Interviewer: The target is a thioredoxin domain-containing protein from Thermodesulfobacteriota: MFTAIQDMDFRSTVQSLETGVIIFVKKLCPHCKNMLKVLEKFQAIIPGVPVFTVDSEECPNSMDLAGVERVPTVCVVKKGEISAQKNGLMNPREMAAFYEAA

The starting binder is a nanobody, numbered sequentially along its chain: QVQLVESGGGLVQAGGSLRLSCAASGRITLSTSIGWFRQAPGKEREIVGAIKYFGPSTYYADSVRGRVTISRDYAQNTVYLQMNSLKPEDTAVYYCAAKLKSYGKILIPPDEVDYWGQGTQVTVSS

Computed backbone of the complex, before any changes:
Amino acid sequence: MFTAIQDMDFRSTVQSLETGVIIFVKKLCPHCKNMLKVLEKFQAIIPGVPVFTVDSEECPNSMDLAGVERVPTVCVVKKGEISAQKNGLMNPREMAAFYEAA
Amino acid sequence: QVQLVESGGGLVQAGGSLRLSCAASGRITLSTSIGWFRQAPGKEREIVGAIKYFGPSTYYADSVRGRVTISRDYAQNTVYLQMNSLKPEDTAVYYCAAKLKSYGKILIPPDEVDYWGQGTQVTVSS
């Protein structure tokens, strides 16, 4: 289970991270559930990368700040900045490659 | 949608200082870079510098390095260009520019700019 970011903490959380992955999700979202499982496997491939969730329905300001319109969307954070984002599903190997290329 | 409005241009003597403002309105993202470009008569538009709006990263062109500083005021959604030790060759129209999803690099290629301001004239007399 990943740490949930509250809307008021999104900006500060991103800016505090040397590295991390943030996924935007919503309730009753099968693709979101699948991508969360992918992120668990991703952490086994690349250990030491923290993963956070943002509930898109409770966090409209976070959606705007990240420029996210659809869920699931994965954002890679490096050195306190969002360095890449991608909407949709990936398998764990694709997620690892996405993270490394970011 | 983002709108950018420059102000603060004018006539100044060589050696003087001037601060330009770029008021931004609309949806600024955490990945947004805001920069300043200038265009002198008969020349192509060139970058002066840029800042990641919500981050620490800045870039300055070699032609102005050490003489300019870019800063921001989050409460007013404004980016500033402080110019010191002005020279006649700094005479140009100065443009504010934004790229909403600027991943990695701070440098904003002109063809990747999402929004331009209308420009403000700076004239440096000798």

How does it sit?

Designer: In CDR1, L30 nestles among the target's F10, R11, V14, L65 and I82, and R27 forms a salt bridge with target D64. In CDR2, K52 and S57 engage target E81, while F54 rests on target R11. In CDR3, K101 hydrogen-bonds to target G67 and Q85, and Y103 covers the target strand from I82 to A84. All structures and binding outcomes here are computed, not measured.

Interviewer: What do G55A and K101N do to the binder?

Designer: This candidate is predicted to bind more weakly, with no reliable pose. Asparagine may be too short to reach target G67 and Q85 as lysine does, though the swap at 55 could contribute.

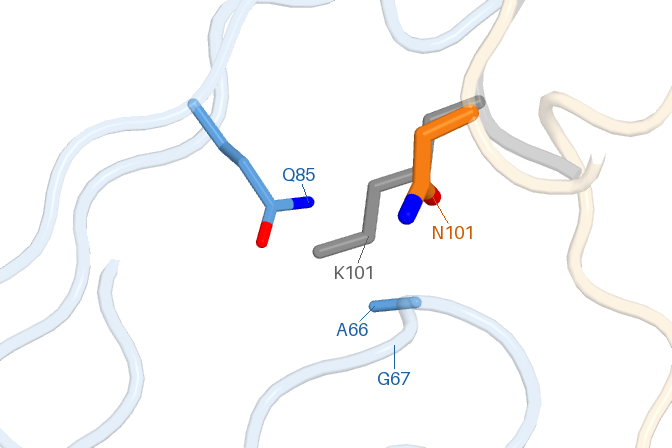
K101N near target G67 and Q85, with the old side chain gray, the new one orange and target residues blue. These views use one predicted model apiece and draw its polar contacts as dashes; the description keeps to bonds found in a majority of the models.

Interviewer: And R27L with Y103D?

Designer: They are predicted to impair binding severely, and placement becomes uncertain. Leucine cannot form a salt bridge with target D64, and aspartate puts charge where a ring lay against the strand.

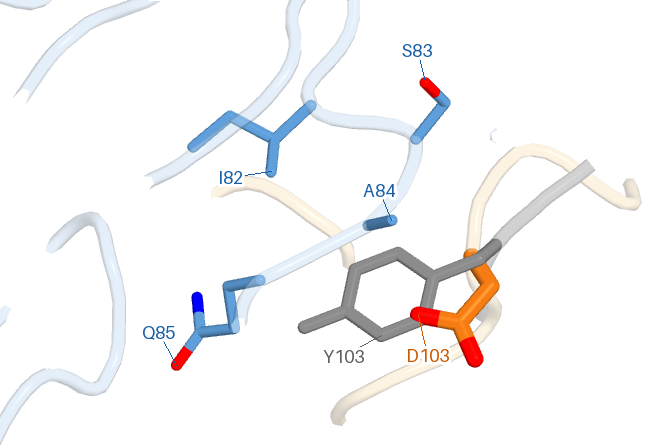
Y103D overlaid on the parent pose, beside target I82 to Q85.

Interviewer: How about L30T and G55Y?

Designer: The candidate scores below the parent sequence and lacks a dependable pose. Small, polar threonine probably fills leucine's largely hydrophobic site poorly. G55 only grazes target E81, and tyrosine's effect cannot be separated here.

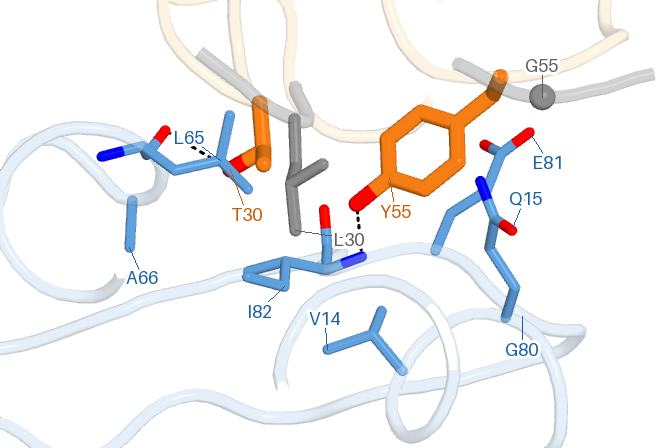
L30T and G55Y near target V14, L65 and E81.

Interviewer: What about F54Y, P56E and Y103I?

Designer: Together they are predicted to be neutral. Y54 stays on target R11 but lacks the backbone hydrogen bond to Q15, and position 56 remains peripheral. I103 trades target I82 for Q85, suggesting the strand accepts a nonaromatic hydrophobe.

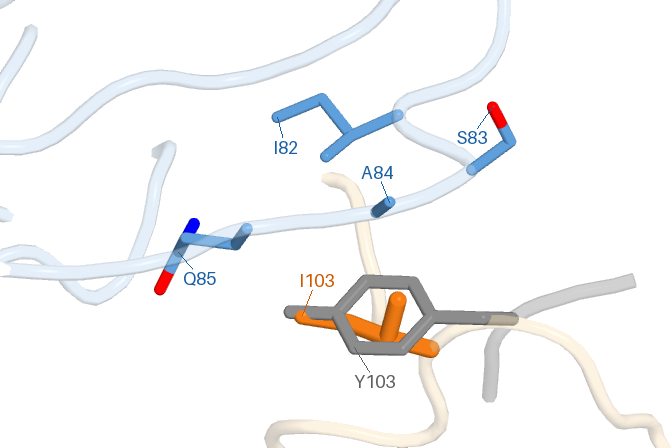
Y103I beside target I82 to Q85.

Interviewer: Take T29S, G55V and Y103G.

Designer: They are predicted to destabilize the complex greatly, leaving no clear pose. T29 and G55 hardly touch the target, so stripping the side chain that covers the strand is the likeliest cause.

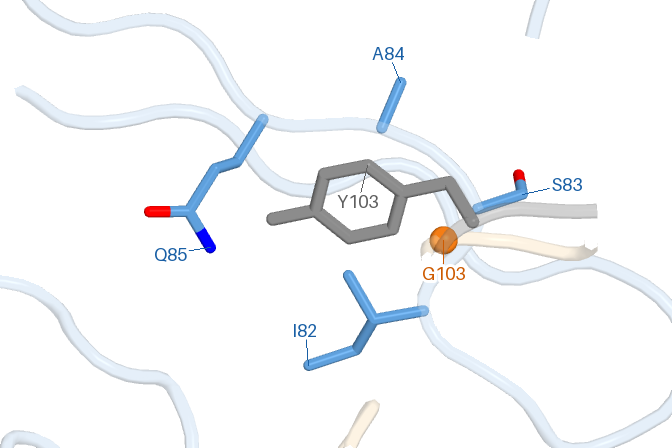
Y103G overlaid on the parent pose, beside target I82 to Q85.

Interviewer: What happens with K52P and Y103R?

Designer: That candidate scores far below the parent sequence, and its position is unresolved. Proline cannot pair with target E81 and may distort CDR2, while arginine brings charge to a packing site.

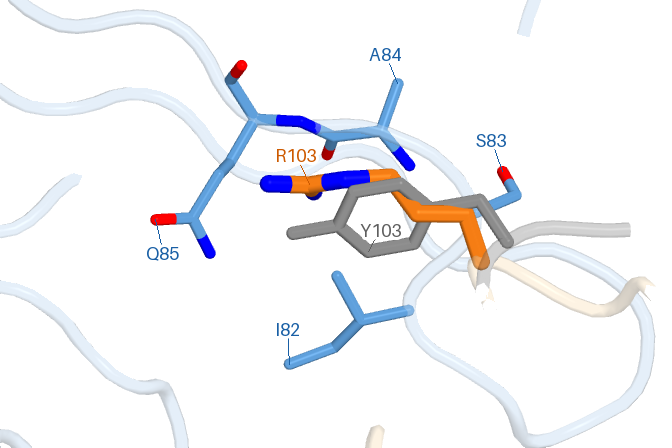
Y103R overlaid on the parent pose, beside target I82 to Q85.

Interviewer: And F54I with S57H?

Designer: They are predicted to be strongly deleterious, with no trustworthy pose. Isoleucine lacks a flat face for target R11, and histidine may be too bulky where serine bonds to target E81.

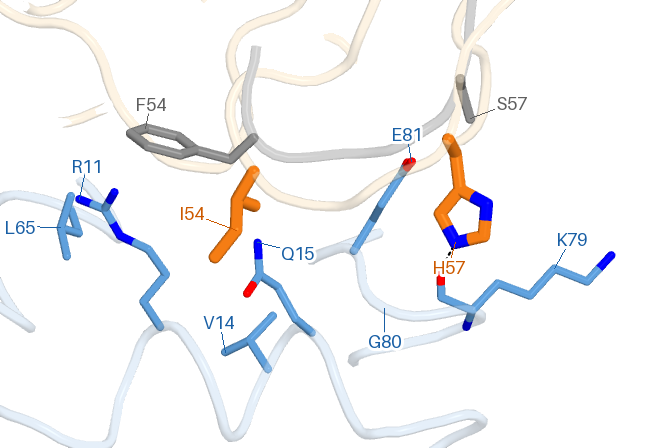
F54I and S57H near target R11, Q15 and E81.

Interviewer: How do L30F and F54Y fare?

Designer: This candidate is predicted to bind more tightly and becomes the parent sequence. F30 keeps leucine's contacts, including a backbone hydrogen bond with target L65, and adds Q15. Y54 now reaches target L65 too. Binder T29, P56 and S57 gain contacts, which with the broader packing may outweigh K101 losing target G67 and Q85.

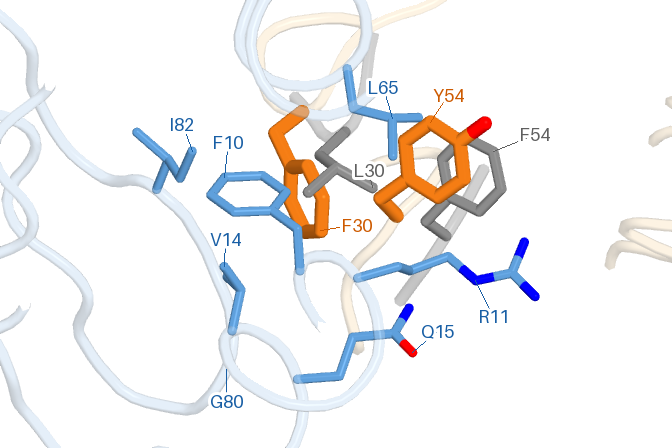
L30F and F54Y among target F10, R11, Q15 and L65.

Interviewer: What of F30S and G104Y?

Designer: They are predicted to impair binding heavily, and no pose is convincing. Serine would leave the hydrophobic site mostly empty, and tyrosine may not fit where glycine skims target S83.

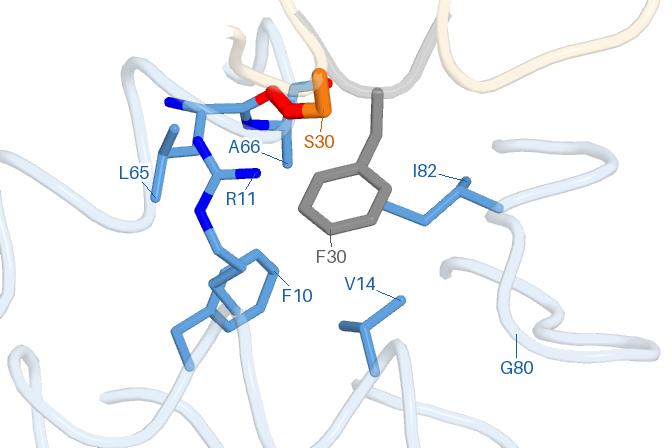
F30S among target F10, V14, L65 and I82.

Interviewer: And K52W with G55R?

Designer: The candidate is predicted to bind far more weakly, without a settled pose. Tryptophan gives up the salt bridge to target E81, and arginine may be repelled by target K78 and K79.

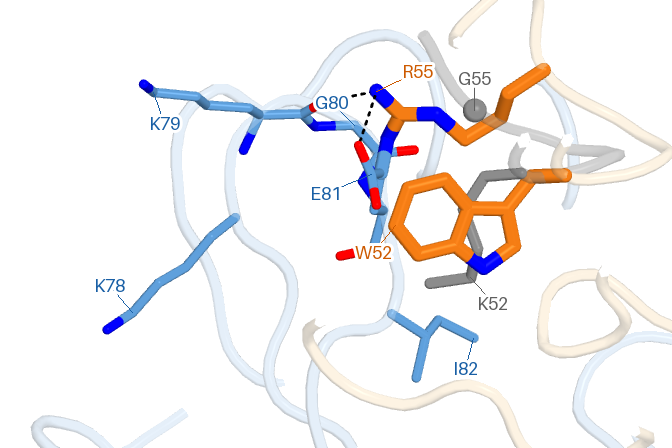
G55R and K52W near target K78, K79 and E81.

Interviewer: What about F30L with G55Y?

Designer: The pair is predicted to stabilize the complex and is carried forward. The pose shifts: L30 gives up F30's contacts with target Q15 and I82, while Y55 lies against Q15, G80 and E81 and hydrogen-bonds to the G80 backbone. Binder K101 regains target G67, though the recent gains at 29, 56 and 57 go. Tyrosine's fit here suggests that threonine hurt the earlier L30T, G55Y candidate, although position 54 also differs.

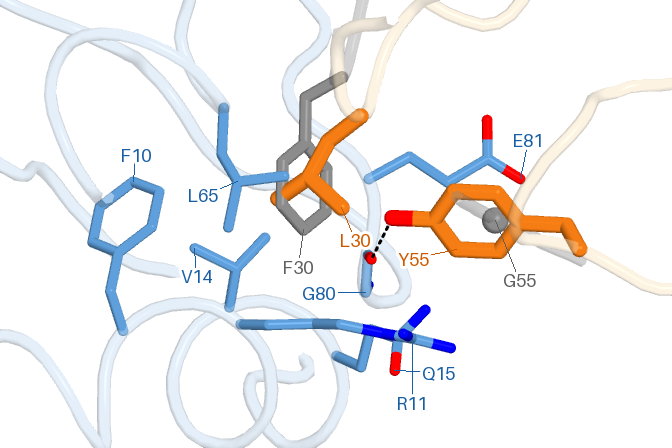
F30L and G55Y near target V14, Q15, G80 and E81.

Interviewer: How do L30I, Y54R and G104F do?

Designer: They score far below the parent sequence, with placement in doubt. Isoleucine branches differently from leucine, arginine would face the like charge of target R11, and phenylalanine may crowd the strand. Any could be responsible.

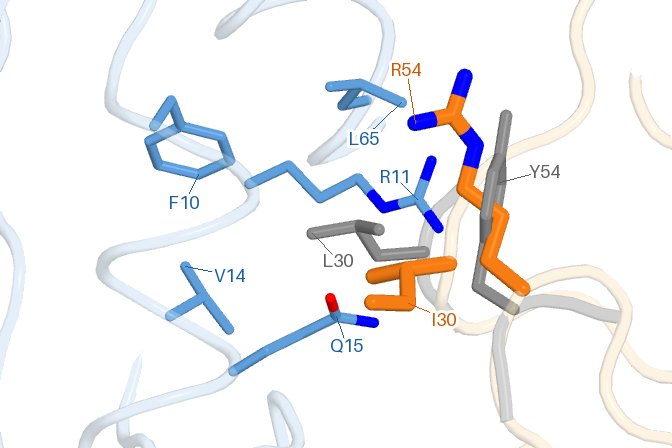
L30I and Y54R overlaid on the parent pose, near target R11, V14 and L65.

Interviewer: And Y55G with P110A?

Designer: They are predicted to be highly deleterious. Glycine merely brushes target E81, forfeiting tyrosine's packing and hydrogen bond, and binder K52 stops packing against E81. Position 110 makes no lasting contact either way, so tyrosine's loss probably dominates, though proline may help shape CDR3.

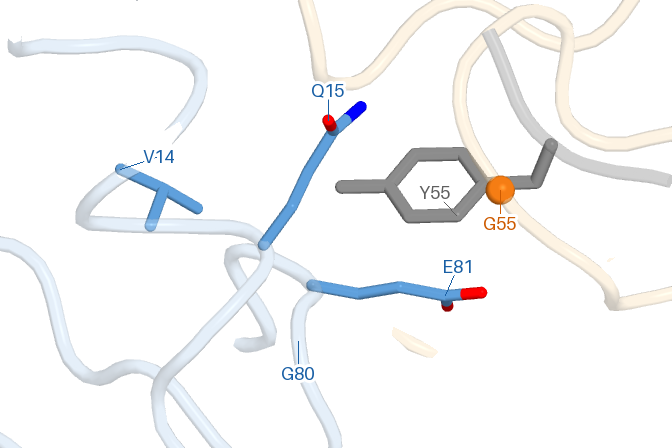
Y55G near target Q15, G80 and E81.

Interviewer: What do I28F, Y54F and Y103L give?

Designer: They are predicted to improve binding, making a new parent sequence. F28 stays peripheral, F54 keeps only target R11, and L103 only target S83, so side-chain contacts don't explain the gain. Binder G104 does acquire a backbone hydrogen bond with target I82, perhaps because the smaller leucine lets the loop approach.

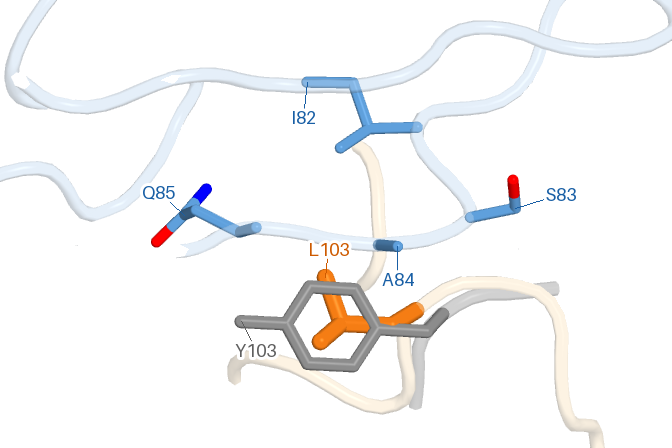
Y103L beside target I82 to Q85.

Interviewer: What about S31R and G104Y?

Designer: These are predicted to destabilize the complex markedly, and the pose is unreliable. Both add bulk near target I82, where tyrosine could disrupt glycine's backbone bond.

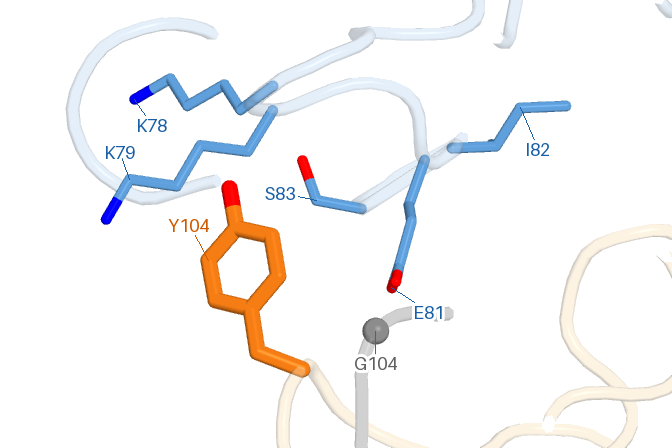
G104Y near target E81, I82 and S83.

Interviewer: And L30Y with S31G?

Designer: This candidate is predicted to bind much more weakly, with no firm placement. Phenylalanine fits at 30 in an earlier parent, so tyrosine's hydroxyl may be unwelcome there. Glycine could also loosen CDR1.

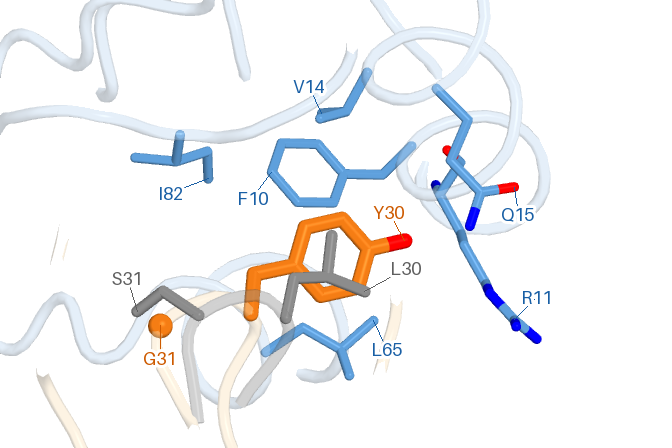
L30Y and S31G near target F10, V14, L65 and I82.

Interviewer: How about F28L and T29I?

Designer: They score below the parent sequence. L28, like F28, scarcely meets target L65. I29 gains packing on target L65 and G67, but binder G104 loses its bond to target I82, which may matter more.

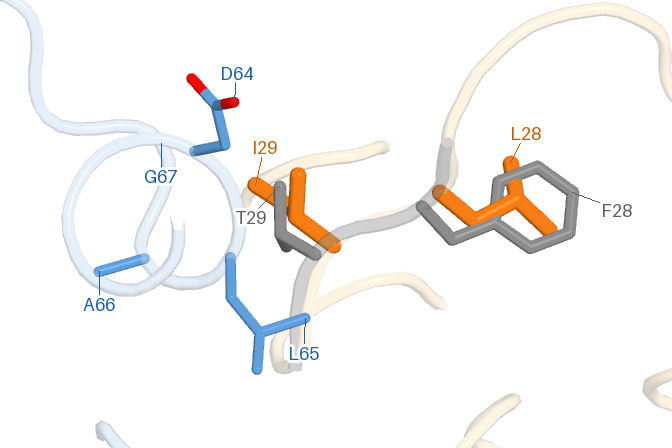
T29I and F28L beside target D64 to G67.

Interviewer: Which design comes out best overall?

Designer: The one carrying I28F, G55Y and Y103L relative to the start. It is predicted to bind far more tightly, with a confidently modelled interface: QVQLVESGGGLVQAGGSLRLSCAASGRFTLSTSIGWFRQAPGKEREIVGAIKYFYPSTYYADSVRGRVTISRDYAQNTVYLQMNSLKPEDTAVYYCAAKLKSLGKILIPPDEVDYWGQGTQVTVSS

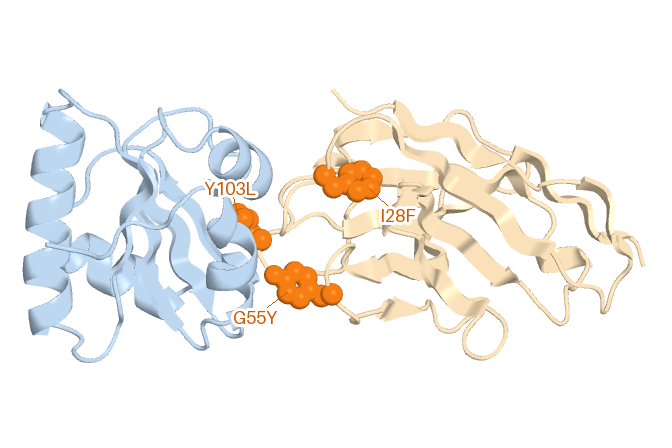
The final complex, target pale blue and binder pale orange, with side chains that differ from the start as orange spheres.

Interviewer: So what does this target want from a binder?

Designer: The predictions favor leucine or phenylalanine at binder position 30, among target F10, R11, V14 and L65. They favor an aromatic ring at 54 against target R11, and tyrosine at 55 reaching target Q15, G80 and E81. Along the target strand, they favor a hydrophobic residue at 103 and glycine at 104, bonding to I82. Binder R27 and K52 supply positive charges for target D64 and E81, and K101 reaches target G67 and Q85.

Because the swaps come in groups, the cautions are inferences: avoid polar or beta-branched residues at 30, nonaromatic ones at 54, charge or glycine at 103, bulk at 104, and losing either salt bridge.